User: I have an antibody Fv designed against the YugN-like protein from Cohnella. How does it sit on its target?

Target: MILENTGLNGLKSDLAHLDESSEKLGFVRWQWEYTRATYDLKLEDRASNNDYYLRISTRAVEGKLENPDAILQIESVYIGRATFPHGLDYESPIPQPILNAATQRAQELKTLLG

Starting design: VH: EVQLVESGGGLVQPGGSLRLSCAASGFTFSTSLMHWVRQAPGKGLEWVGWIYPKRGITDYADSVKGRFTISADTSKNTAYLQMNSLRAEDTAVYYCARQNGIIDYWGQGTLVTVSS VL: DIQMTQSPSSLSASVGDRVTITCRASQDIDYYLAWYQQKPGKAPKLLIYSADKLQSGVPSRFSGSGSGTDFTLTISSLQPEDFATYYCQQSDGPPITFGQGTKVEIK

Predicted starting complex, target first:
């Protein structure tokens, strides 16, 4: 599920600030190379015993990710259900409490990125 | 230079427990994702789980959830795999691996044999 | 289900041959694919990351291509030290999954 109205899409931040801000909210920089990075937040739904991931994809628009001053731009925000061994399922319905938590985290990140 | 040294492998009976260690050096441990990956004799690679040491955030393969626990001690630059309720199918070489963007460095592994 | 299916499961080739190994993901994994080499008794070694990027220190005879669901590892001129098992690995979604491996044997 793509979250289109978070206000995050198109925001820019240097790598150091994005890493610090996202980490405060529980994100982990999951996968990156010199030009792209993905930030993941695990959201647990105890009612169903399912796990969900809020994923923020970014690309470098200035510099490279080896440099903390590199400028990253947020391209998209996703939420998917973790399915072992299947990976992320972006098509299954997202429980409303999980969607609310994801939306709140996205809004908090937008505020920290300013 | 990056080093990962696994230890703690050995022979254990089914239902037993074992704790593996992965001593790391040559990189910033606390903010690197650390993985455990295993390989049964003559078989392919199977991911076990990962940890983000700074926050203690973990995830596990379904085959080990509830039995295995990954932890880290950032003051010792060491990740741990606590294995409980061991089964014959857990017999494997266990590798720790560092993720720097992608998994780019593996230790040499430690053998765990679960047998009566 | 992100299953990673490698083809072939084994092959025999001569020094100097061009070798091609394919990996198919059961769903679109974008560029989240790596290739590893493993020699008997040794840990895996990273060759290719992000589908087509060569890891530092890896000989230029190794190359990767593809995106989405279909990926290829190519060895342009097989050398004696390339005798190993090769694995693809996806990291788009948890769990991380590996292909079953391709064993490359020298005739």
């Amino acid at each position: 599920m793509i979250l289109e109205n978070t206000g995050l899409n198109g925001l820019k931040s240097d790598l150091a600030h994005l890493d610090e801000s996202s980490e405060k909210l529980g994100f982990v920089r999951w996968q990156w190379e010199y030009t792209r990075a993905t930030y993941d937040l695990k959201l647990e739904d105890r009612a169903s015993n399912n796990d969900y991931y809020l994923r923020i994809s970014t690309r470098a628009v200035e510099g490279k990710l080896e440099n903390p001053d590199a400028i990253l731009q947020i391209e998209s925000v996703y939420i998917g259900r973790a399915t072992f061994p299947h990976g992320l399922d972006y098509e299954s319905p997202i429980p409303q409490p999980i969607l609310n938590a994801a939306t709140q985290r996205a809004q908090e990140l937008k505020t920290l990125l300013g | 230079e990056v080093q990962l040294v696994e230890s703690g492998g050995g022979l254990v009976q089914p239902g037993g427990s074992l704790r593996l260690s992965c001593a790391a050096s040559g990189f910033t441990f606390s903010t690197s994702l650390m993985h455990w990956v295993r390989q049964a004799p003559g078989k392919g690679l199977e991911w076990v789980g990962w940890i983000y040491p700074k926050r203690g955030i973990t995830d596990y393969a379904d085959s080990v959830k509830g039995r295995f626990t990954i932890s880290a001690d950032t003051s010792k630059n060491t990740a741990y795999l606590q294995m409980n309720s061991l089964r014959a199918e857990d017999t494997a070489v266990y590798y720790c691996a560092r993720q720097n963007g992608i998994i780019d460095y593996w230790g040499q592994g430690t053998l765990v044999t679960v047998s009566s | 289900d992100i299953q990673m299916t490698q083809s072939p499961s084994s092959l025999s080739a001569s020094v100097g041959d061009r070798v091609t190994i394919t990996c198919r993901a059961s769903q679109d994994i974008d560029y989240y694919l790596a290739w590893y080499q493993q020699k008997p008794g040794k840990a895996p070694k990273l060759l290719i990351y992000s589908a087509d990027k060569l890891q530092s220190g890896v000989p230029s005879r190794f190359s990767g291509s593809g995106s989405g669901t279909d990926f290829t590892l190519t060895i342009s001129s097989l050398q004696p030290e390339d005798f190993a098992t090769y694995y693809c690995q996806q990291s788009d979604g948890p769990p991380i999954t590996f292909g079953q491996g391709t064993k490359v044997e020298i005739k």

Model: It centres on the target's W30, surrounded by H:L33, H:H35, H:W50 and L:I96. H: and L: mark the heavy and light chains, unprefixed residues are the target's, and numbering runs sequentially along each chain. CDR-H2 reaches the helix residue E23, while CDR-L3 meets the strand residues Y53 and R55 and the loop around F84. All structures and binding outcomes here are computational estimates, and none has been measured.

User: H:L33, in CDR-H1, rests against V28 and W30. For binding, is the H:L33Y mutant an upgrade or a downgrade?

Model: A large predicted downgrade, so the starting design remains the reference, the best so far. No reliable pose emerges. This hydrophobic spot may not accommodate tyrosine's shape and hydroxyl.

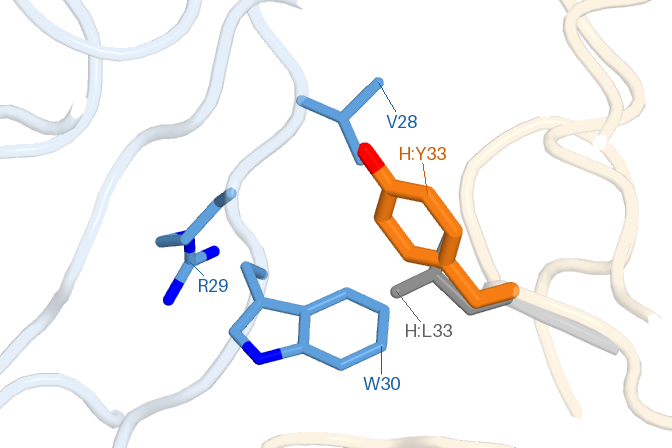
H:L33Y is overlaid on the earlier pose beside V28, R29 and W30, with the old side chain gray, the new one orange and target residues blue. Throughout, dashed lines are the polar contacts of just the one model drawn; the text follows the consensus of the predictions, so the two can differ.

User: H:K54, in CDR-H2, forms a salt bridge with E23. Does H:K54A strengthen the binder's hold?

Model: No, predicted binding gets weaker. Alanine hardly reaches E23, and the bridge from H:K65 to D51 also disappears. Losing the charge pairing probably contributes.

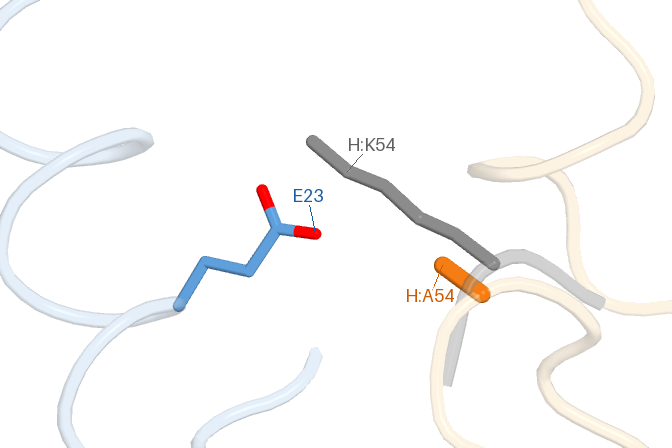
H:K54A is shown beside E23.

User: L:Y32, in CDR-L1, touches Q31 and hydrogen-bonds to T38. L:D92, in CDR-L3, holds the target's R55 by a salt bridge and a backbone hydrogen bond. Would L:Y32F with L:D92E hurt the grip?

Model: No, the pair is predicted to improve it, and becomes the reference. L:F32 lies against Q31 and T38, while the longer L:E92 keeps both links to R55 and adds packing and a hydrogen bond with Y90. This mutant alone cannot show which mutation helps.

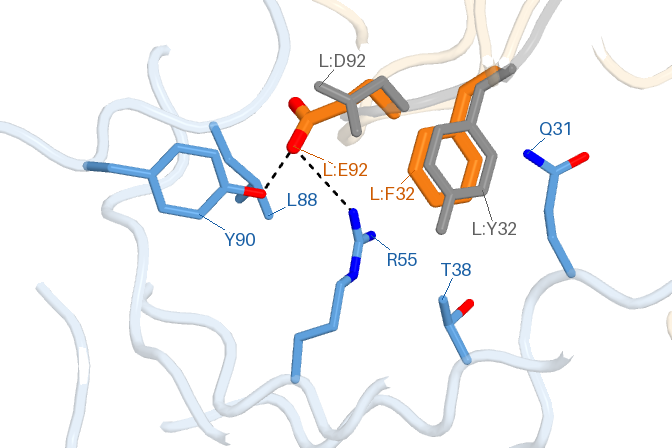
L:Y32F and L:D92E are shown with Q31, T38, R55 and Y90.

User: L:P95, in CDR-L3, sits against F84 and P85. Is L:P95L an upgrade or a downgrade?

Model: A predicted upgrade, and it is carried forward. Leucine keeps only the F84 contact, while H:R55 gains a hydrogen bond to the E23 backbone. These contacts don't clearly explain the gain.

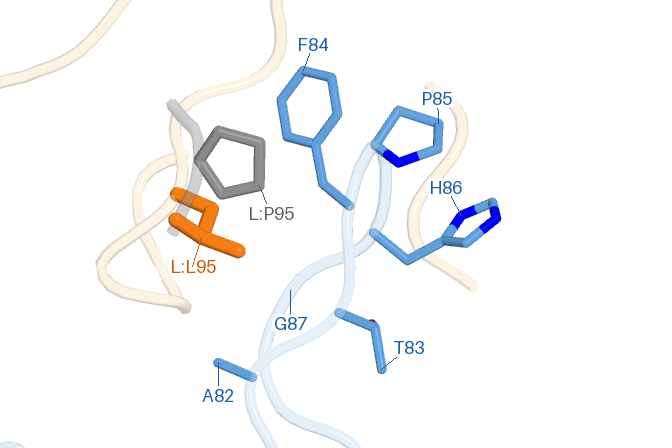
L:P95L is shown with A82, F84, P85 and H86.

User: Back at H:L33, against V28 and W30, does H:L33M strengthen the hold?

Model: No, modelled binding gets far weaker. Methionine touches the same two residues, so the contacts offer no explanation. Leucine's branched shape may matter more than hydrophobicity alone.

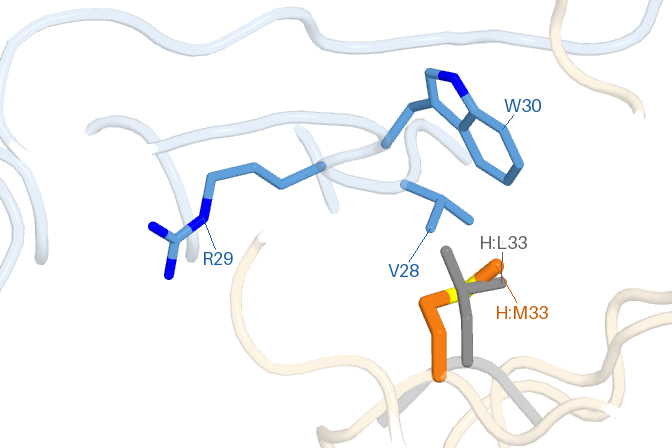
H:L33M is shown with V28, R29 and W30.

User: In CDR-H2, H:R55 pairs with E23 and bonds to its backbone. H:D59 pairs with K42 and bonds to Y53, close to the like-charged D51. Would H:R55Q with H:D59N hurt the grip?

Model: Yes, it is expected to weaken binding. The amides hydrogen-bond to the E23 backbone, K42 and Y53, but both salt bridges go. That probably outweighs any relief near D51, though neither mutation can be blamed alone.

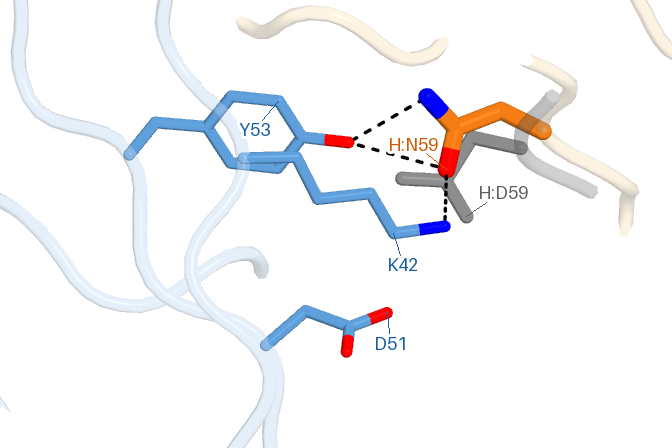
H:D59N is shown with K42, D51 and Y53.

User: Is H:L33F, replacing the leucine on V28 and W30, an upgrade or a downgrade?

Model: A predicted downgrade. The ring still meets both residues, but H:Y52 loses its contacts with E23. Fitting phenylalanine in may disturb neighbouring CDR-H2.

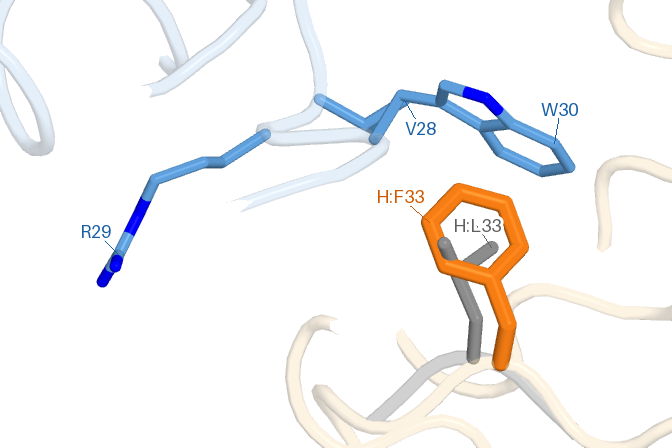
H:L33F is shown with V28, R29 and W30.

User: H:Y52, in CDR-H2, hydrogen-bonds to E23 and lies against it and V28. L:Y31, in CDR-L1, leans on R36. Does H:Y52R with L:Y31W strengthen the hold?

Model: No, computed binding gets weaker. Arginine bridges to E23 and still touches V28, while tryptophan spreads over Q31, E33 and R36. These favourable-looking contacts don't explain the loss, and either mutation could be responsible.

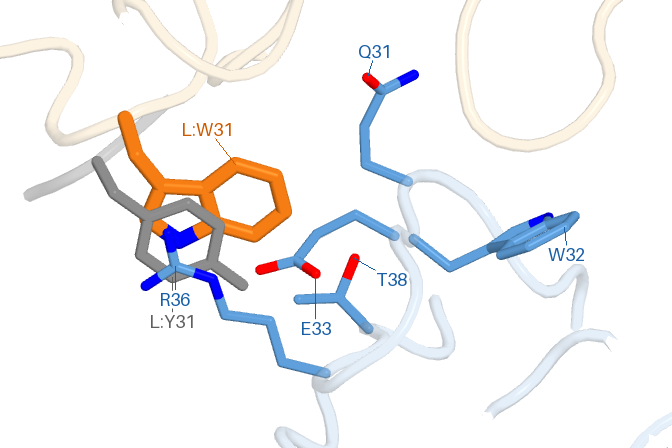
L:Y31W is shown with Q31, E33 and R36.

User: L:S50, in CDR-L2, grazes Q31, E33 and R36. L:P94, in CDR-L3, nestles against Y53 and L88. Would L:S50E with L:P94Y hurt the grip?

Model: Yes, it is predicted to weaken binding greatly, leaving no dependable pose. Tyrosine may fit poorly in proline's place, but its effect cannot be separated from that of the added charge.

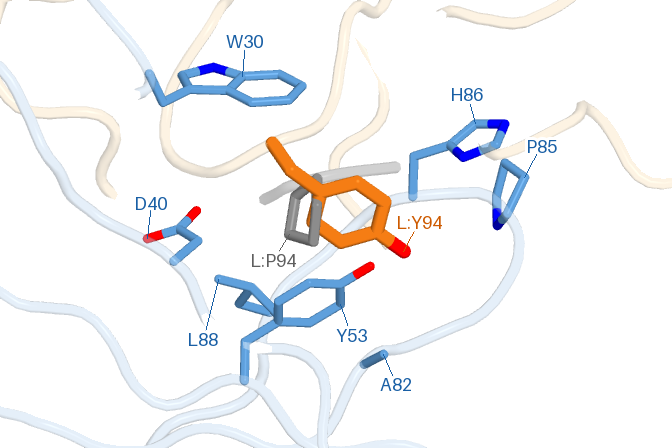
L:P94Y is shown with W30, D40, Y53 and L88.

User: L:F32 lies against Q31 and T38. Is L:F32N an upgrade or a downgrade?

Model: A downgrade in the predictions. Asparagine makes no consistent contact with the target, suggesting that it is too small or too polar to replace the ring.

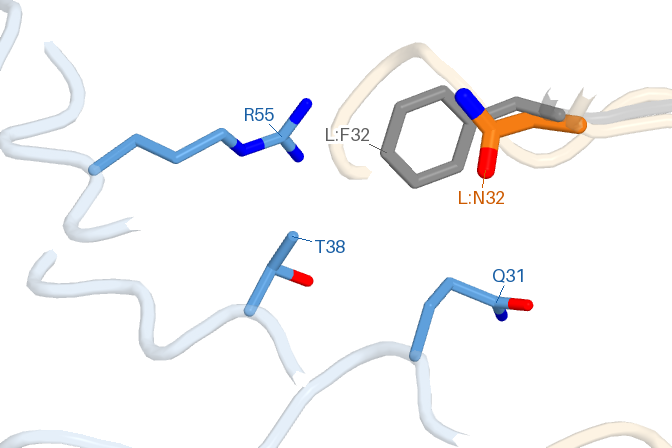
L:F32N is shown with Q31, T38 and R55.

User: Does L:P94L, changing only the proline on Y53 and L88, strengthen the hold?

Model: No, predicted binding gets far weaker. Leucine touches W30, D40 and Y53 but leaves L88. Proline's compact ring probably shapes the loop for this site, and a greasy side chain may suit the charged D40 poorly.

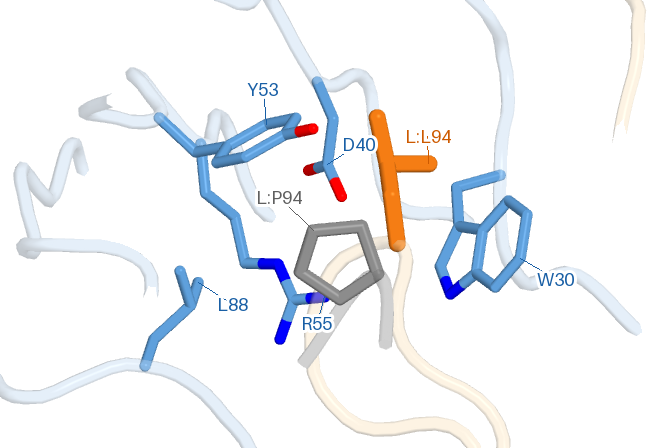
L:P94L is shown with W30, D40, Y53 and L88.

User: L:E92 engages the target's R55 and Y90. Would reverting it with L:E92D hurt the grip?

Model: No, binding is expected to hold steady, and the reference keeps glutamate. Aspartate retains both links to R55 and gives up Y90. That contact therefore seems dispensable, pointing to L:Y32F as the likelier source of the earlier pair's gain.

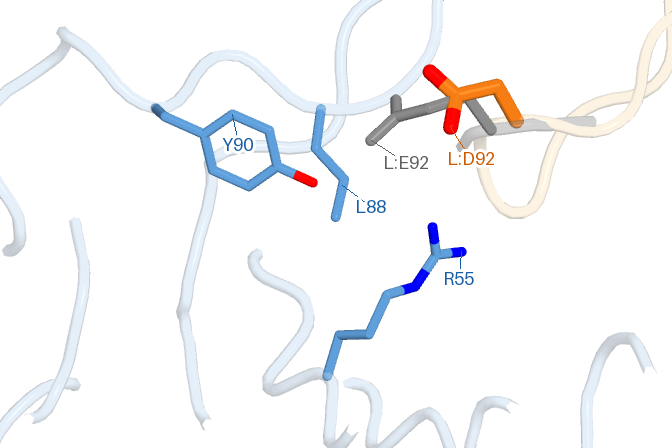
L:E92D is shown with R55, L88 and Y90.

User: H:Y52 spans E23 and V28. Is H:Y52H an upgrade or a downgrade?

Model: A computed downgrade. Histidine loses E23 and only brushes V28. Tyrosine probably suits this spot by combining a broad ring with a hydroxyl that reaches the glutamate.

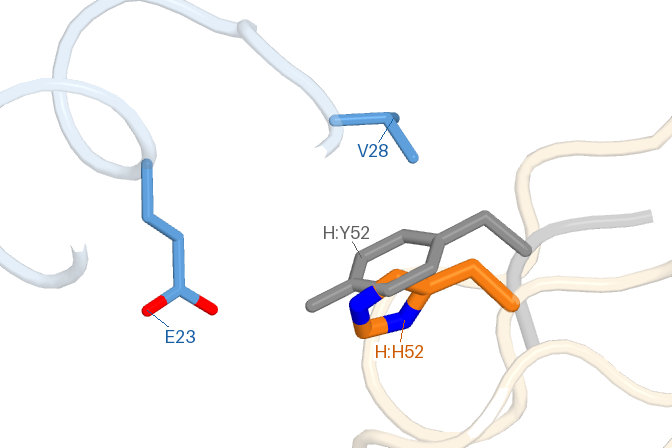
H:Y52H is shown with E23 and V28.

User: H:G101, in CDR-H3, shares a backbone-to-backbone hydrogen bond with W32. Does H:G101F strengthen the hold?

Model: Yes, it strengthens predicted binding and joins the reference. The ring covers Q31, W32, E33 and Y34, while H:Q99 trades a hydrogen bond for packing on W30, and H:I57 gains contact with G26. The added packing probably outweighs the lost bonds to the target's backbone.

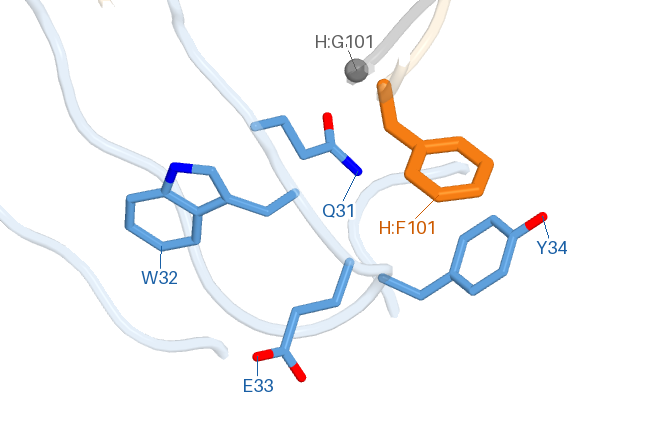
H:G101F is shown with Q31, W32, E33 and Y34.

User: H:Q99, in CDR-H3, now rests on W30, and the backbone of L:G93, in CDR-L3, bonds to the target's R55. Would H:Q99E with L:G93E hurt the grip?

Model: Yes, modelled binding weakens severely, and the pose is uncertain. Burying negative charge near W30 or losing glycine's backbone freedom could be costly, but the two mutations cannot be disentangled.

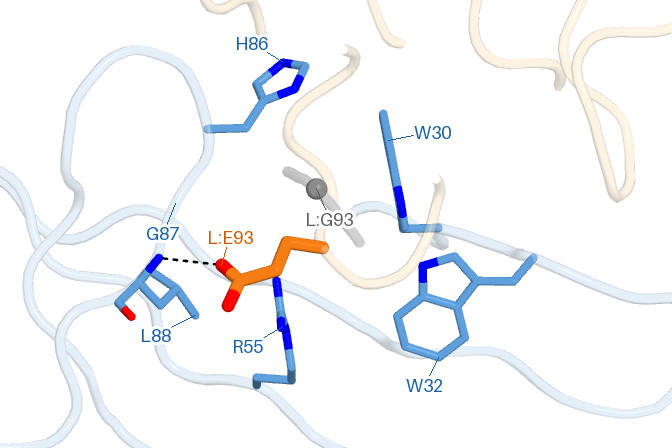
L:G93E is shown with W30, W32, R55 and L88.

User: H:I57, in CDR-H2, covers G26 and V28. Is H:I57T an upgrade or a downgrade?

Model: A large predicted downgrade. Threonine scarcely reaches V28, and H:W50 loses its contact there too. The smaller, polar side chain probably loosens a hydrophobic cluster around that valine.

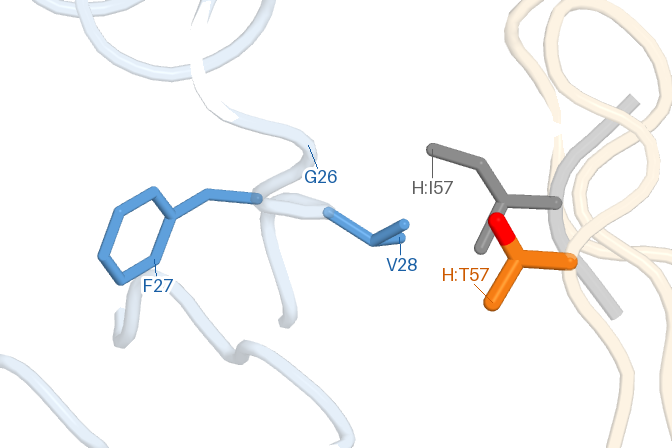
H:I57T is shown with G26, F27 and V28.

User: H:I102, in CDR-H3, only skims Q31. Does H:I102K strengthen the hold?

Model: Yes, predicted binding strengthens, and this mutant becomes the reference. Lysine merely brushes Y34, so direct contacts don't account for the gain.

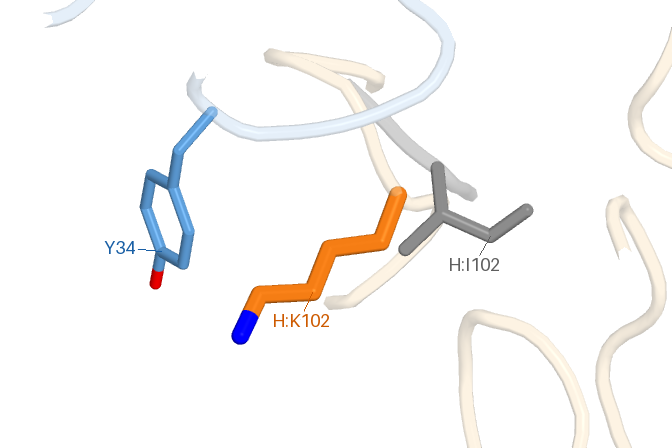
H:I102K is shown beside Y34.

User: In this reference, L:P94 touches W30, Y53 and L88. Would L:P94L hurt the grip here?

Model: Yes, it is again predicted to weaken binding greatly. Leucine once more exchanges L88 for D40, and the L:E92 backbone loses a hydrogen bond to W30. The same result in two backgrounds supports a shaping role for proline.

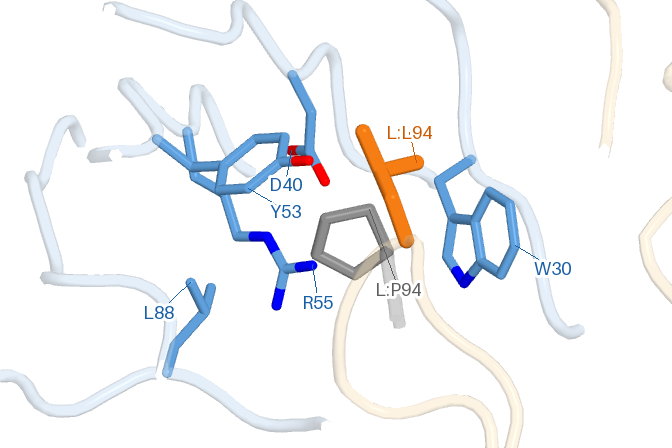
L:P94L is shown with W30, D40, Y53 and L88.

User: Which design comes out best overall?

Model: The one carrying H:G101F, H:I102K, L:Y32F, L:D92E and L:P95L. It is predicted to bind far better than the start, with a confidently modelled interface in which L:F32 now lies against W32 and L:L95 against A82.

Final design: VH: EVQLVESGGGLVQPGGSLRLSCAASGFTFSTSLMHWVRQAPGKGLEWVGWIYPKRGITDYADSVKGRFTISADTSKNTAYLQMNSLRAEDTAVYYCARQNFKIDYWGQGTLVTVSS VL: DIQMTQSPSSLSASVGDRVTITCRASQDIDYFLAWYQQKPGKAPKLLIYSADKLQSGVPSRFSGSGSGTDFTLTISSLQPEDFATYYCQQSEGPLITFGQGTKVEIK

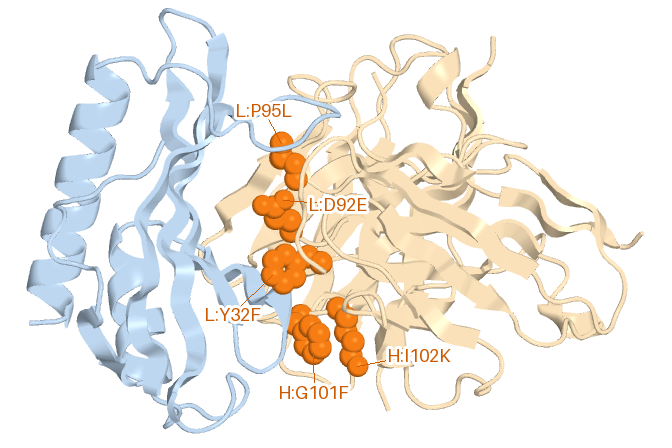
The final complex shows the target in pale blue and the binder in pale orange, with the changed side chains as orange spheres.

User: What does this target want from a binder?

Model: The predictions favor closely fitted hydrophobic side chains around W30 and V28, notably leucine at H:33 and isoleucine at H:57, with proline at L:94 against Y53 and L88. They favor phenylalanine at H:101 and L:32, along the stretch from Q31 to Y34. Near E23 they prefer tyrosine at H:52 and lysine at H:54, and the charged H:R55 and H:D59 together fare better than amides. Either acidic residue serves at L:92, while leucine at L:95 and lysine at H:102 help for unclear reasons.

They argue against aromatics or methionine at H:33, a bulkier residue at L:94, and smaller polar side chains at H:52, H:57 or L:32. Placing glutamates at both H:99 and L:93 is also best avoided.